The target is a ribosomal-protein-serine acetyltransferase from Hyphomicrobiales. Its site combines a helix bearing aromatic and basic side chains with neighboring strands and loops.

Target sequence: MALDLTTRRLQLTQVRSEDWEEYYPIISAPETSAHSDLPRAPTEKRARGFVDWMVRLSQQSKGFAWMVRDVETRELLGCIRLNSIDKRASIAVIGYEFGKPFWGNGYATETLIAVTKHCHQVMNLYRLEAWTLAGNLASGRVLTNAGFRYEGTQRRKMIIGRQRFDMRLFGRLADD

Starting design, a 72-residue minibinder: REISELSDEELEELLRAKVNEVPNATEEELDDIFDSLLSIADQAPPEQTDIVPMYMFAFWAMVEEKEKAEEQ

The two are predicted to dock like this:
Amino acid sequence: MALDLTTRRLQLTQVRSEDWEEYYPIISAPETSAHSDLPRAPTEKRARGFVDWMVRLSQQSKGFAWMVRDVETRELLGCIRLNSIDKRASIAVIGYEFGKPFWGNGYATETLIAVTKHCHQVMNLYRLEAWTLAGNLASGRVLTNAGFRYEGTQRRKMIIGRQRFDMRLFGRLADD
Amino acid sequence: REISELSDEELEELLRAKVNEVPNATEEELDDIFDSLLSIADQAPPEQTDIVPMYMFAFWAMVEEKEKAEEQ
Repeated sequence: MALDLTTRRLQLTQVRSEDWEEYYPIISAPETSAHSDLPRAPTEKRARGFVDWMVRLSQQSKGFAWMVRDVETRELLGCIRLNSIDKRASIAVIGYEFGKPFWGNGYATETLIAVTKHCHQVMNLYRLEAWTLAGNLASGRVLTNAGFRYEGTQRRKMIIGRQRFDMRLFGRLADD
Repeated sequence: REISELSDEELEELLRAKVNEVPNATEEELDDIFDSLLSIADQAPPEQTDIVPMYMFAFWAMVEEKEKAEEQ
């Protein structure tokens, strides 16, 4: 049972069903960063369904999800998850998304540092894993700044739509 | 066969097959496809849930591609 986390600028709170409305613009894949130029968003049902899955992920002890908010304004900046927790192997896989207007402020790195510390020290997870797609240039730097080590590339492993992408792999150990 | 008994490859293949239904789906069928993805996600064992968000995002990307193509 993960607790809420606080950093200098951020409050990480367990995802709740009602978070779907604020989360929605973050998971839309707009071509632009401006809010007024966002592409057509998914239906209410689809956005709620994914948020509800993240809630159930924690309830079923399969993973966990936090919404990341500015500590002063309470604005939702992003989401970070343990997409899976293998309790037997003591391994979790981390994923995160931050809204494009908030990129370049160090929020993802600050969040990831706090979550990895919690995972290793409170949850006693030995190994944390993360991966990026080749087109996500900034995520590799975020991971290495948070102490993850690059461990290789699985070429054209991921299929999204009609395209294939390289999957870059990263790991972090409790005794790093 | 139970979803919890699938290999990593079988689970990913199942998720991908659902996303590949999108190009020919009606708007009502899109909701059914997404409900199926959620059902598969709920039944996956904890060590296999790491891939789920990517297929949810792939679903949304495929819907956007479909709508863009129909506008042309």

All structures and outcomes here are computed predictions, unverified by measurement. Every edit is to the binder, and each variant is built from and compared with the best design so far.

## Variant 1: Glu12→Lys

Glu12, in binder helix 1, forms a salt bridge with target Lys157. Assuming the binder acquires Glu12→Lys, the complex is predicted to be about as stable as before. Two positive charges now sit close together at little cost, suggesting that the bridge contributes little. Glu12 stays.

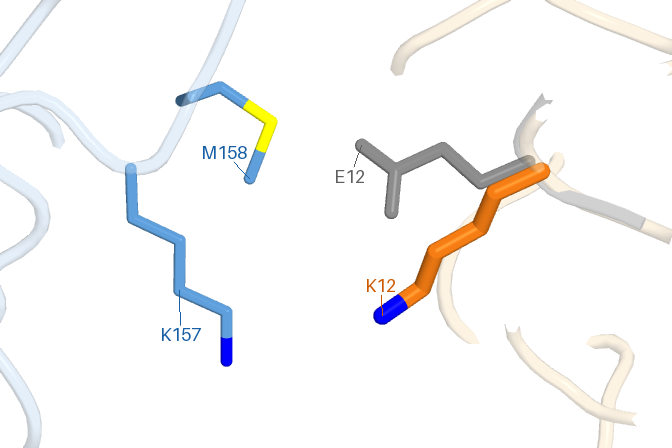
Glu12→Lys near target Lys157 and Met158, with the old side chain gray, the new one orange and target residues blue. The close-ups each come from a single predicted structure, whose polar contacts are dashed; a bond that most other predictions lack is treated as absent in the text.

## Variant 2: Asp31→Ala

Asp31, in helix 2, forms a salt bridge with target Arg46. With Asp31→Ala, the modelled binder appears to bind far less tightly. It cannot be placed reliably on the target, so new contacts are unknown. The carboxylate probably anchors helix 2 to this basic patch, and Asp31 stays.

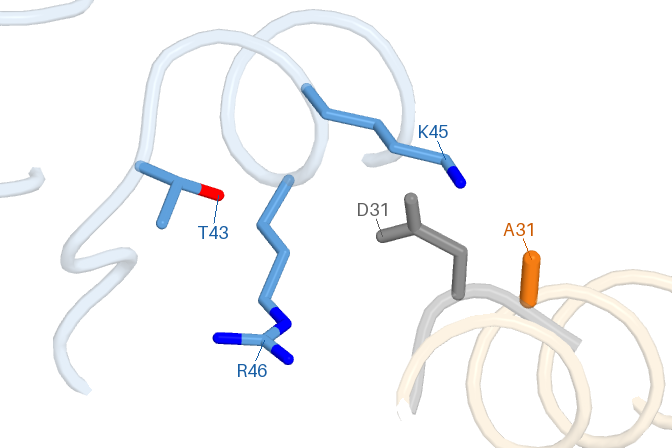
Asp31→Ala near target Thr43, Lys45 and Arg46.

## Variant 3: Glu64→Gly

Glu64, in helix 3, has no consistent contact with the target. The prediction for Glu64→Gly is favorable. Gly64 only grazes target Ala41, which does not explain the gain. The edit is carried forward.

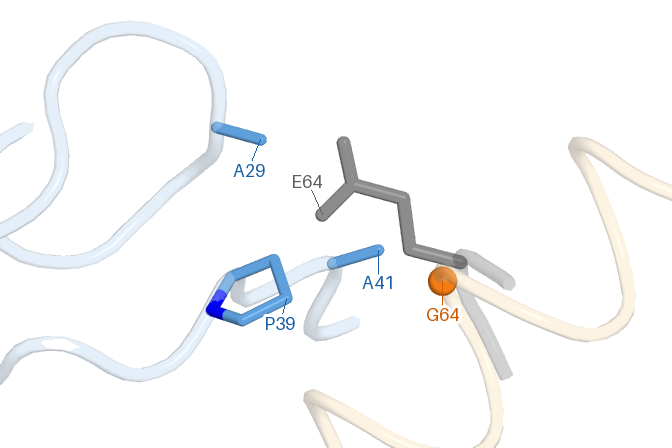
Glu64→Gly near target Ala29, Pro39 and Ala41.

## Variant 4: Asp50→Leu

Asp50, in helix 3, rests against target Val93. On evaluation, Asp50→Leu is predicted to bind far more weakly than the best design so far. Leucine still meets Val93, but binder Pro46, Glu47 and Thr49 lose contacts with target Lys62, Asp86 and Leu57, respectively, while binder Met54 and Met56 gain others. The larger, nonpolar side chain may dislodge the start of helix 3. Asp50 stays.

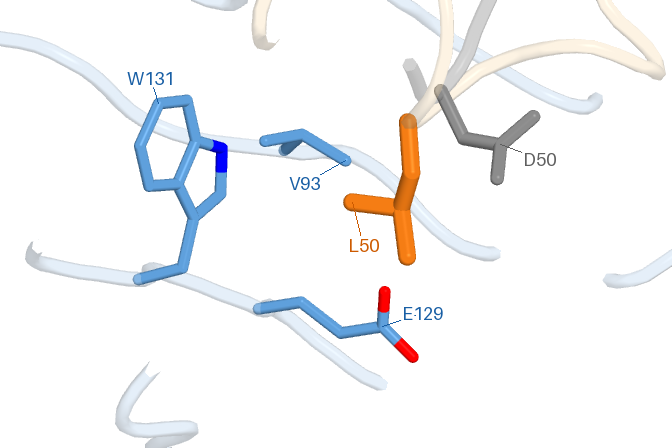
Asp50→Leu near target Val93, Glu129 and Trp131, with the old binder overlaid on the new pose.

## Variant 5: Pro53→Phe

Pro53, in helix 3, sits against target Phe50, Trp53, Arg81 and Asn83. The binder is changed by Pro53→Phe, and what follows is a predicted enhancement of binding. The ring keeps those partners and reaches target Trp131, while nearby packing rearranges. It may fill the site better, and removing proline may also steady the helix. The edit is carried forward.

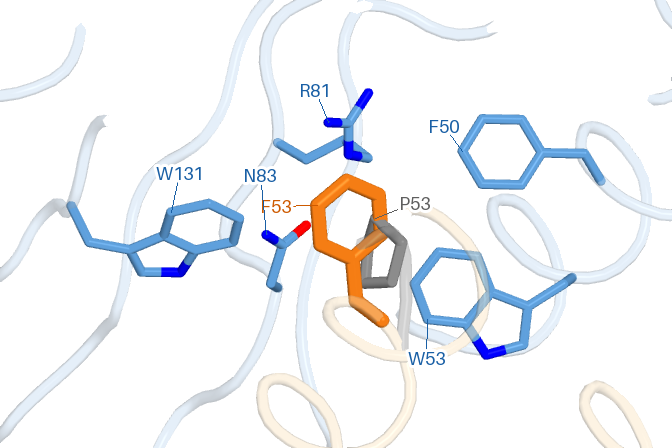
Pro53→Phe among target Phe50, Trp53, Arg81, Asn83 and Trp131.

## Variant 6: Phe57→Tyr

Phe57, in helix 3, now touches target Asp37, Leu38, Pro39, Leu133 and Ile160. Phe57→Tyr has essentially no effect on computed binding. Tyrosine lies against target Leu133, Met158 and Ile160, apparently trading one set of contacts for another without a hydrogen bond to the target. Phe57 stays.

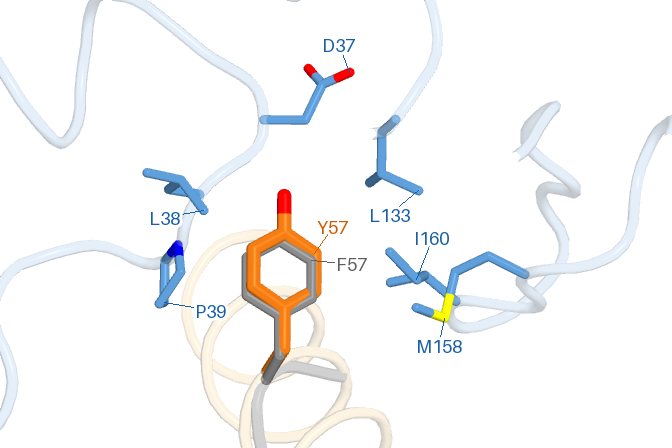
Phe57→Tyr near target Asp37, Leu38, Pro39, Leu133, Met158 and Ile160.

## Variant 7: Trp60→Phe

Trp60, in helix 3, contacts target Pro39, Pro42 and Arg46. If the binder acquires Trp60→Phe, the complex is expected to remain about as stable. The smaller ring meets target Arg40 and Phe50 instead, suggesting room for different aromatic shapes. Trp60 stays.

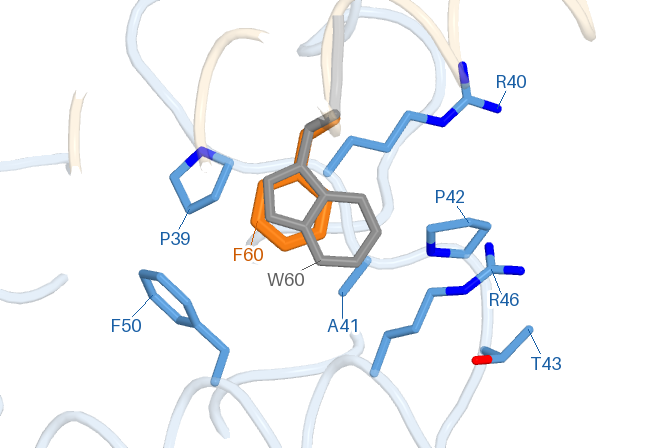
Trp60→Phe near target Pro39, Arg40, Pro42, Arg46 and Phe50.

## Variant 8: Ala41→His

Binder Ala41, in helix 2, touches target Trp53 and has a backbone hydrogen bond with target Lys62. With Ala41→His, the binder appears far less tightly bound in the model. Histidine keeps both contacts and adds a hydrogen bond to Trp53, but other contacts shift, and binder Glu12 and Pro46 lose target Lys157 and Lys62, respectively. The added bulk probably displaces the binder, outweighing the new bond. Ala41 stays.

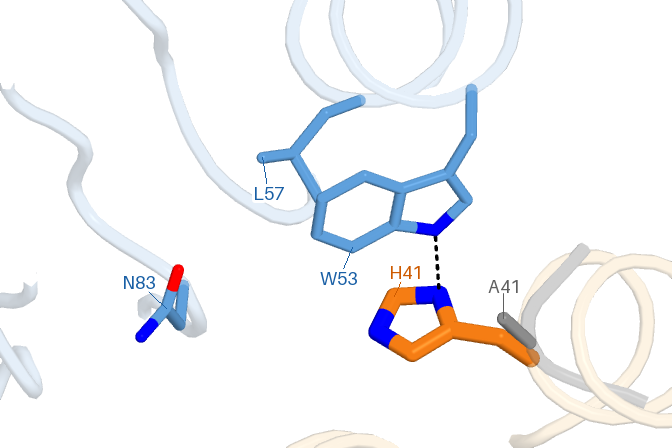
Ala41→His near target Trp53, Leu57 and Asn83.

## Variant 9: Val63→Ala

Val63, in helix 3, only brushes target Arg46. The prediction for Val63→Ala is roughly neutral. Alanine makes no lasting target contact, and there was probably little to lose. Val63 stays.

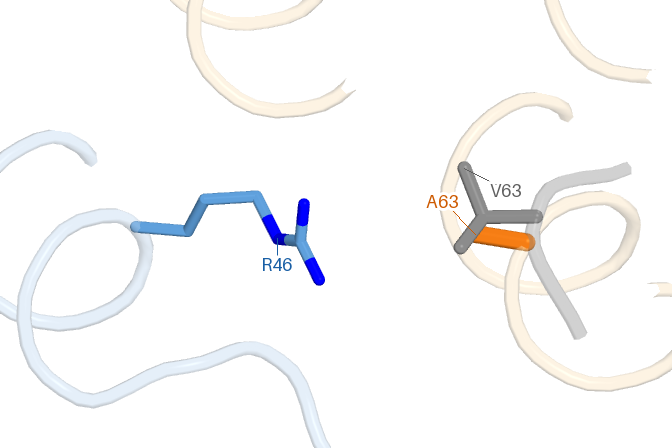
Val63→Ala near target Arg46.

## Variant 10: Ala41→Gly + Met54→Arg + Met56→Ile + Phe57→Tyr

Binder Ala41 contacts target Trp53 and Lys62. In helix 3, Met54 touches target Trp131, Met158 and Met167; Met56 touches target Phe50 and Trp53; and Phe57 touches target Asp37, Leu38, Pro39, Leu133 and Ile160. Evaluated together, these edits give stronger predicted binding than the best design so far.

Gly41 keeps only the backbone bond to target Lys62. Arg54 and Ile56 retain their predecessors' partners, though Arg54 nears the like charge of target Lys157. Tyr57 now hydrogen-bonds to target Ser33, Arg81 and Glu97 and lies against Ser33, His35 and Arg40. This polar network may help, but Phe57→Tyr alone was neutral, and no single edit can take the credit. All four are carried forward.

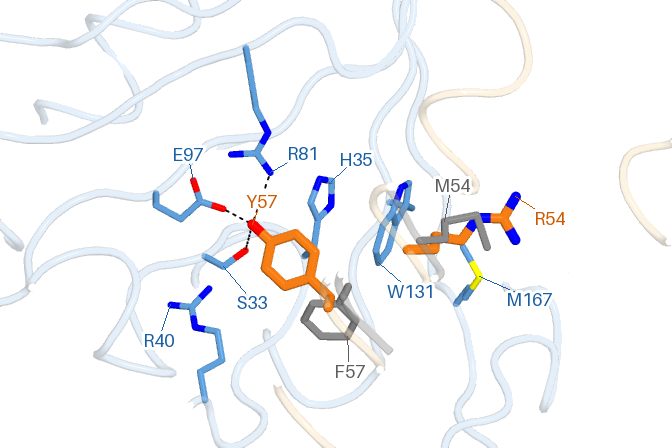
Phe57→Tyr + Met54→Arg among target Ser33, His35, Arg40, Arg81, Glu97, Trp131 and Met167.

## Variant 11: Phe34→Leu + Phe53→Tyr + Ile56→Pro + Val63→Ala

Phe34, in helix 2, touches target Arg46 and Phe50. Binder Phe53 and Ile56 share target Phe50 and Trp53, with Phe53 also reaching target Leu57, Arg81 and Asn83, while Val63 grazes target Ala41. The binder takes all four edits, and a large predicted impairment of binding follows. No dependable placement emerges. Proline may disrupt helix 3, although the edits' effects cannot be separated. None is kept.

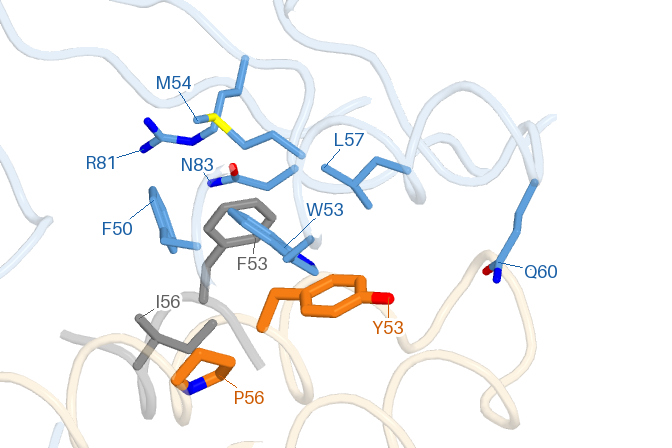
Phe53→Tyr + Ile56→Pro near target Phe50, Trp53, Leu57, Arg81 and Asn83.

## Variant 12: Trp60→Tyr

Binder Trp60 now rests on target Ile27, Arg40, Pro42 and Phe50. Trp60→Tyr leaves predicted binding about the same. Tyrosine meets target Leu38, Ala41 and Pro42, and binder Glu71 gains a salt bridge with target Arg40. This loop again seems to accommodate a different ring. Trp60 stays.

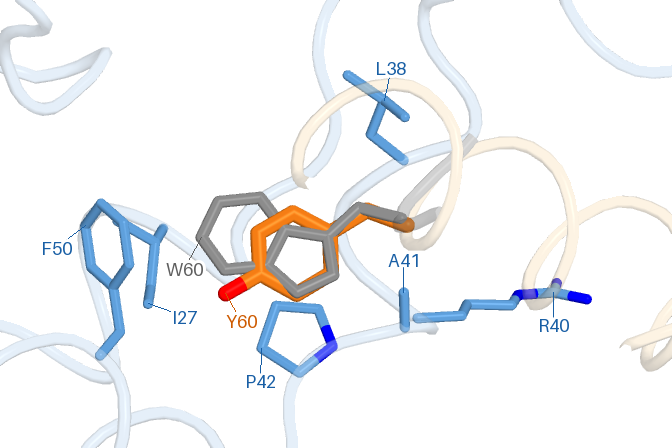
Trp60→Tyr near target Ile27, Leu38, Arg40, Ala41, Pro42 and Phe50.

## Variant 13: Glu27→Arg

Glu27, in helix 2, forms a salt bridge with target Arg46. Assuming the binder acquires Glu27→Arg, the modelled complex is about as stable as before. Arginine only skims Arg46, and binder Tyr57 loses target Ser33 and His35. This bridge seems much less important than the one from binder Asp31. Glu27 stays.

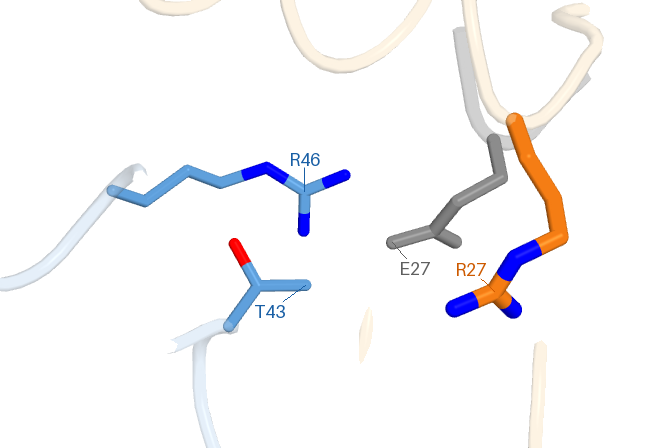
Glu27→Arg near target Thr43 and Arg46.

## Variant 14: Arg16→Asn

Arg16, in helix 1, leans on target Ile159. With Arg16→Asn, the binder is predicted to hold about as tightly. The shorter asparagine has no regular target contact, and binder Tyr57 again loses target Ser33 and His35, so these contacts look dispensable. Arg16 stays.

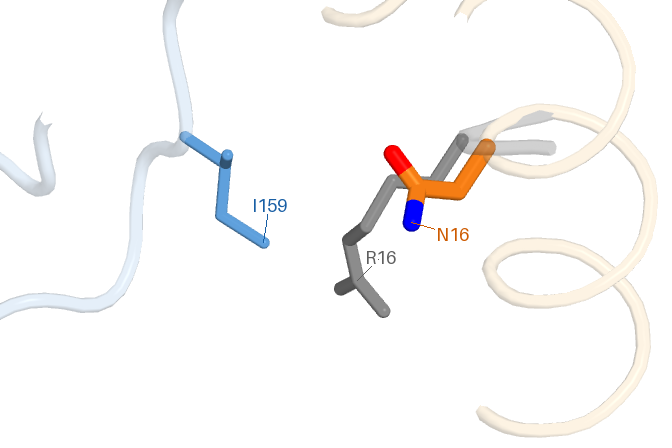
Arg16→Asn near target Ile159.

## Variant 15: Phe53→Ile

Binder Phe53 contacts target Phe50, Trp53, Leu57, Arg81 and Asn83. The computed effect of Phe53→Ile on binding is negligible. Isoleucine keeps only target Trp53 and Asn83, so the earlier gain may owe more to replacing proline with a large hydrophobic residue than to the ring itself. Phe53 stays.

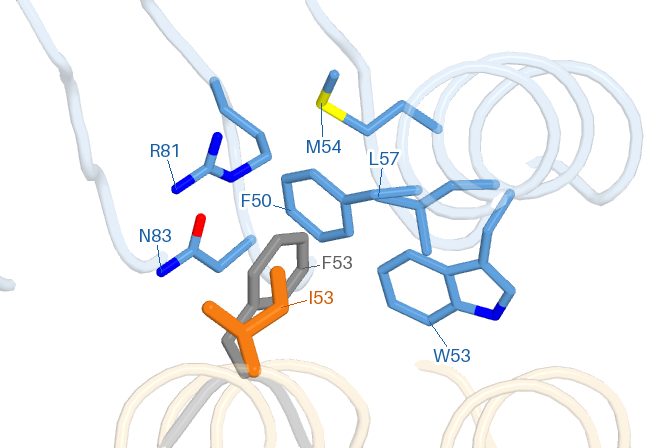
Phe53→Ile among target Phe50, Trp53, Met54, Leu57, Arg81 and Asn83.

## Variant 16: Phe59→Ile

Phe59, in helix 3, lies against target Arg46. On evaluation, Phe59→Ile is expected to bind more weakly than the best design so far. Isoleucine makes no steady contact, plausibly because it lacks the reach and flat aromatic face that suit arginine. Binder Tyr57 also loses target Ser33 and His35, but neutral variants share that loss. Phe59 stays.

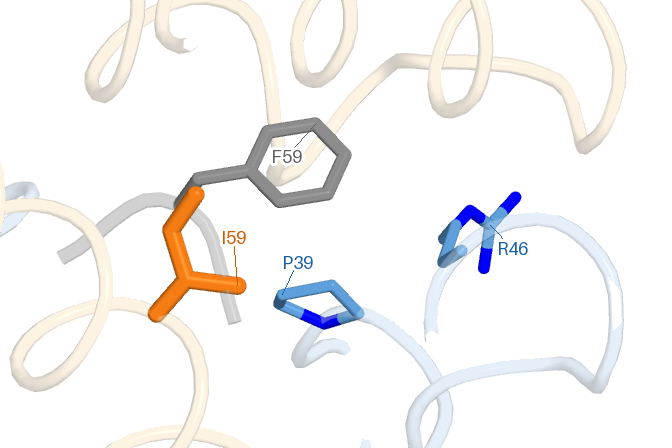
Phe59→Ile near target Pro39 and Arg46.

## The resulting design

The overall best is variant 10, carrying Ala41→Gly + Pro53→Phe + Met54→Arg + Met56→Ile + Phe57→Tyr + Glu64→Gly. Its predicted binding is far better than the starting design's, and its interface is modelled with confidence.

Final sequence: REISELSDEELEELLRAKVNEVPNATEEELDDIFDSLLSIGDQAPPEQTDIVFRYIYAFWAMVGEKEKAEEQ

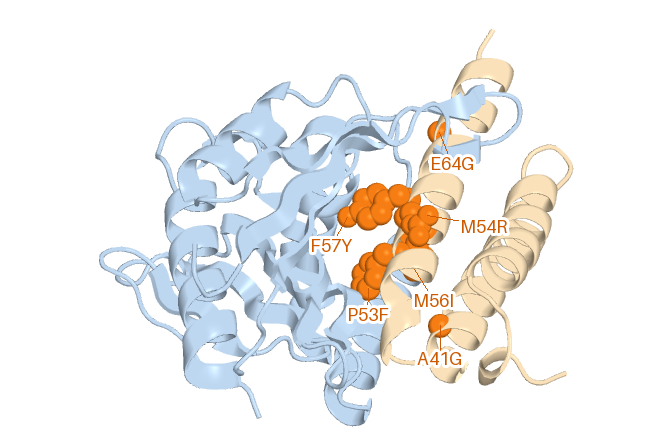
The final complex, with the target pale blue, the binder pale orange and side chains that differ from the start as orange spheres.

## What this target wants

The predictions favor an interface carried by binder helices 2 and 3. Against target Lys45 and Arg46, they favor acidic Asp31, with aromatic Phe59 also beside Arg46. Around target Phe50 and Trp53, they favor a large hydrophobic residue, Phe or Ile, at binder position 53, in a cluster with binder Phe34, Leu38 and Ile56. Position 41 does best small. Position 50 suits aspartate, which in the final model hydrogen-bonds to target Asn83 and Trp131.

Binder Gly41, Arg54, Ile56 and Tyr57 are favored as a set, and Gly64 is favored for unclear reasons. Position 60 accepts Trp, Phe or Tyr, and positions 12, 16, 27 and 63 tolerate the single edits tried. The predictions argue against removing the charge at 31, adding bulk at 41, placing leucine at 50, losing the ring at 59 and, less certainly, putting proline in the middle of helix 3.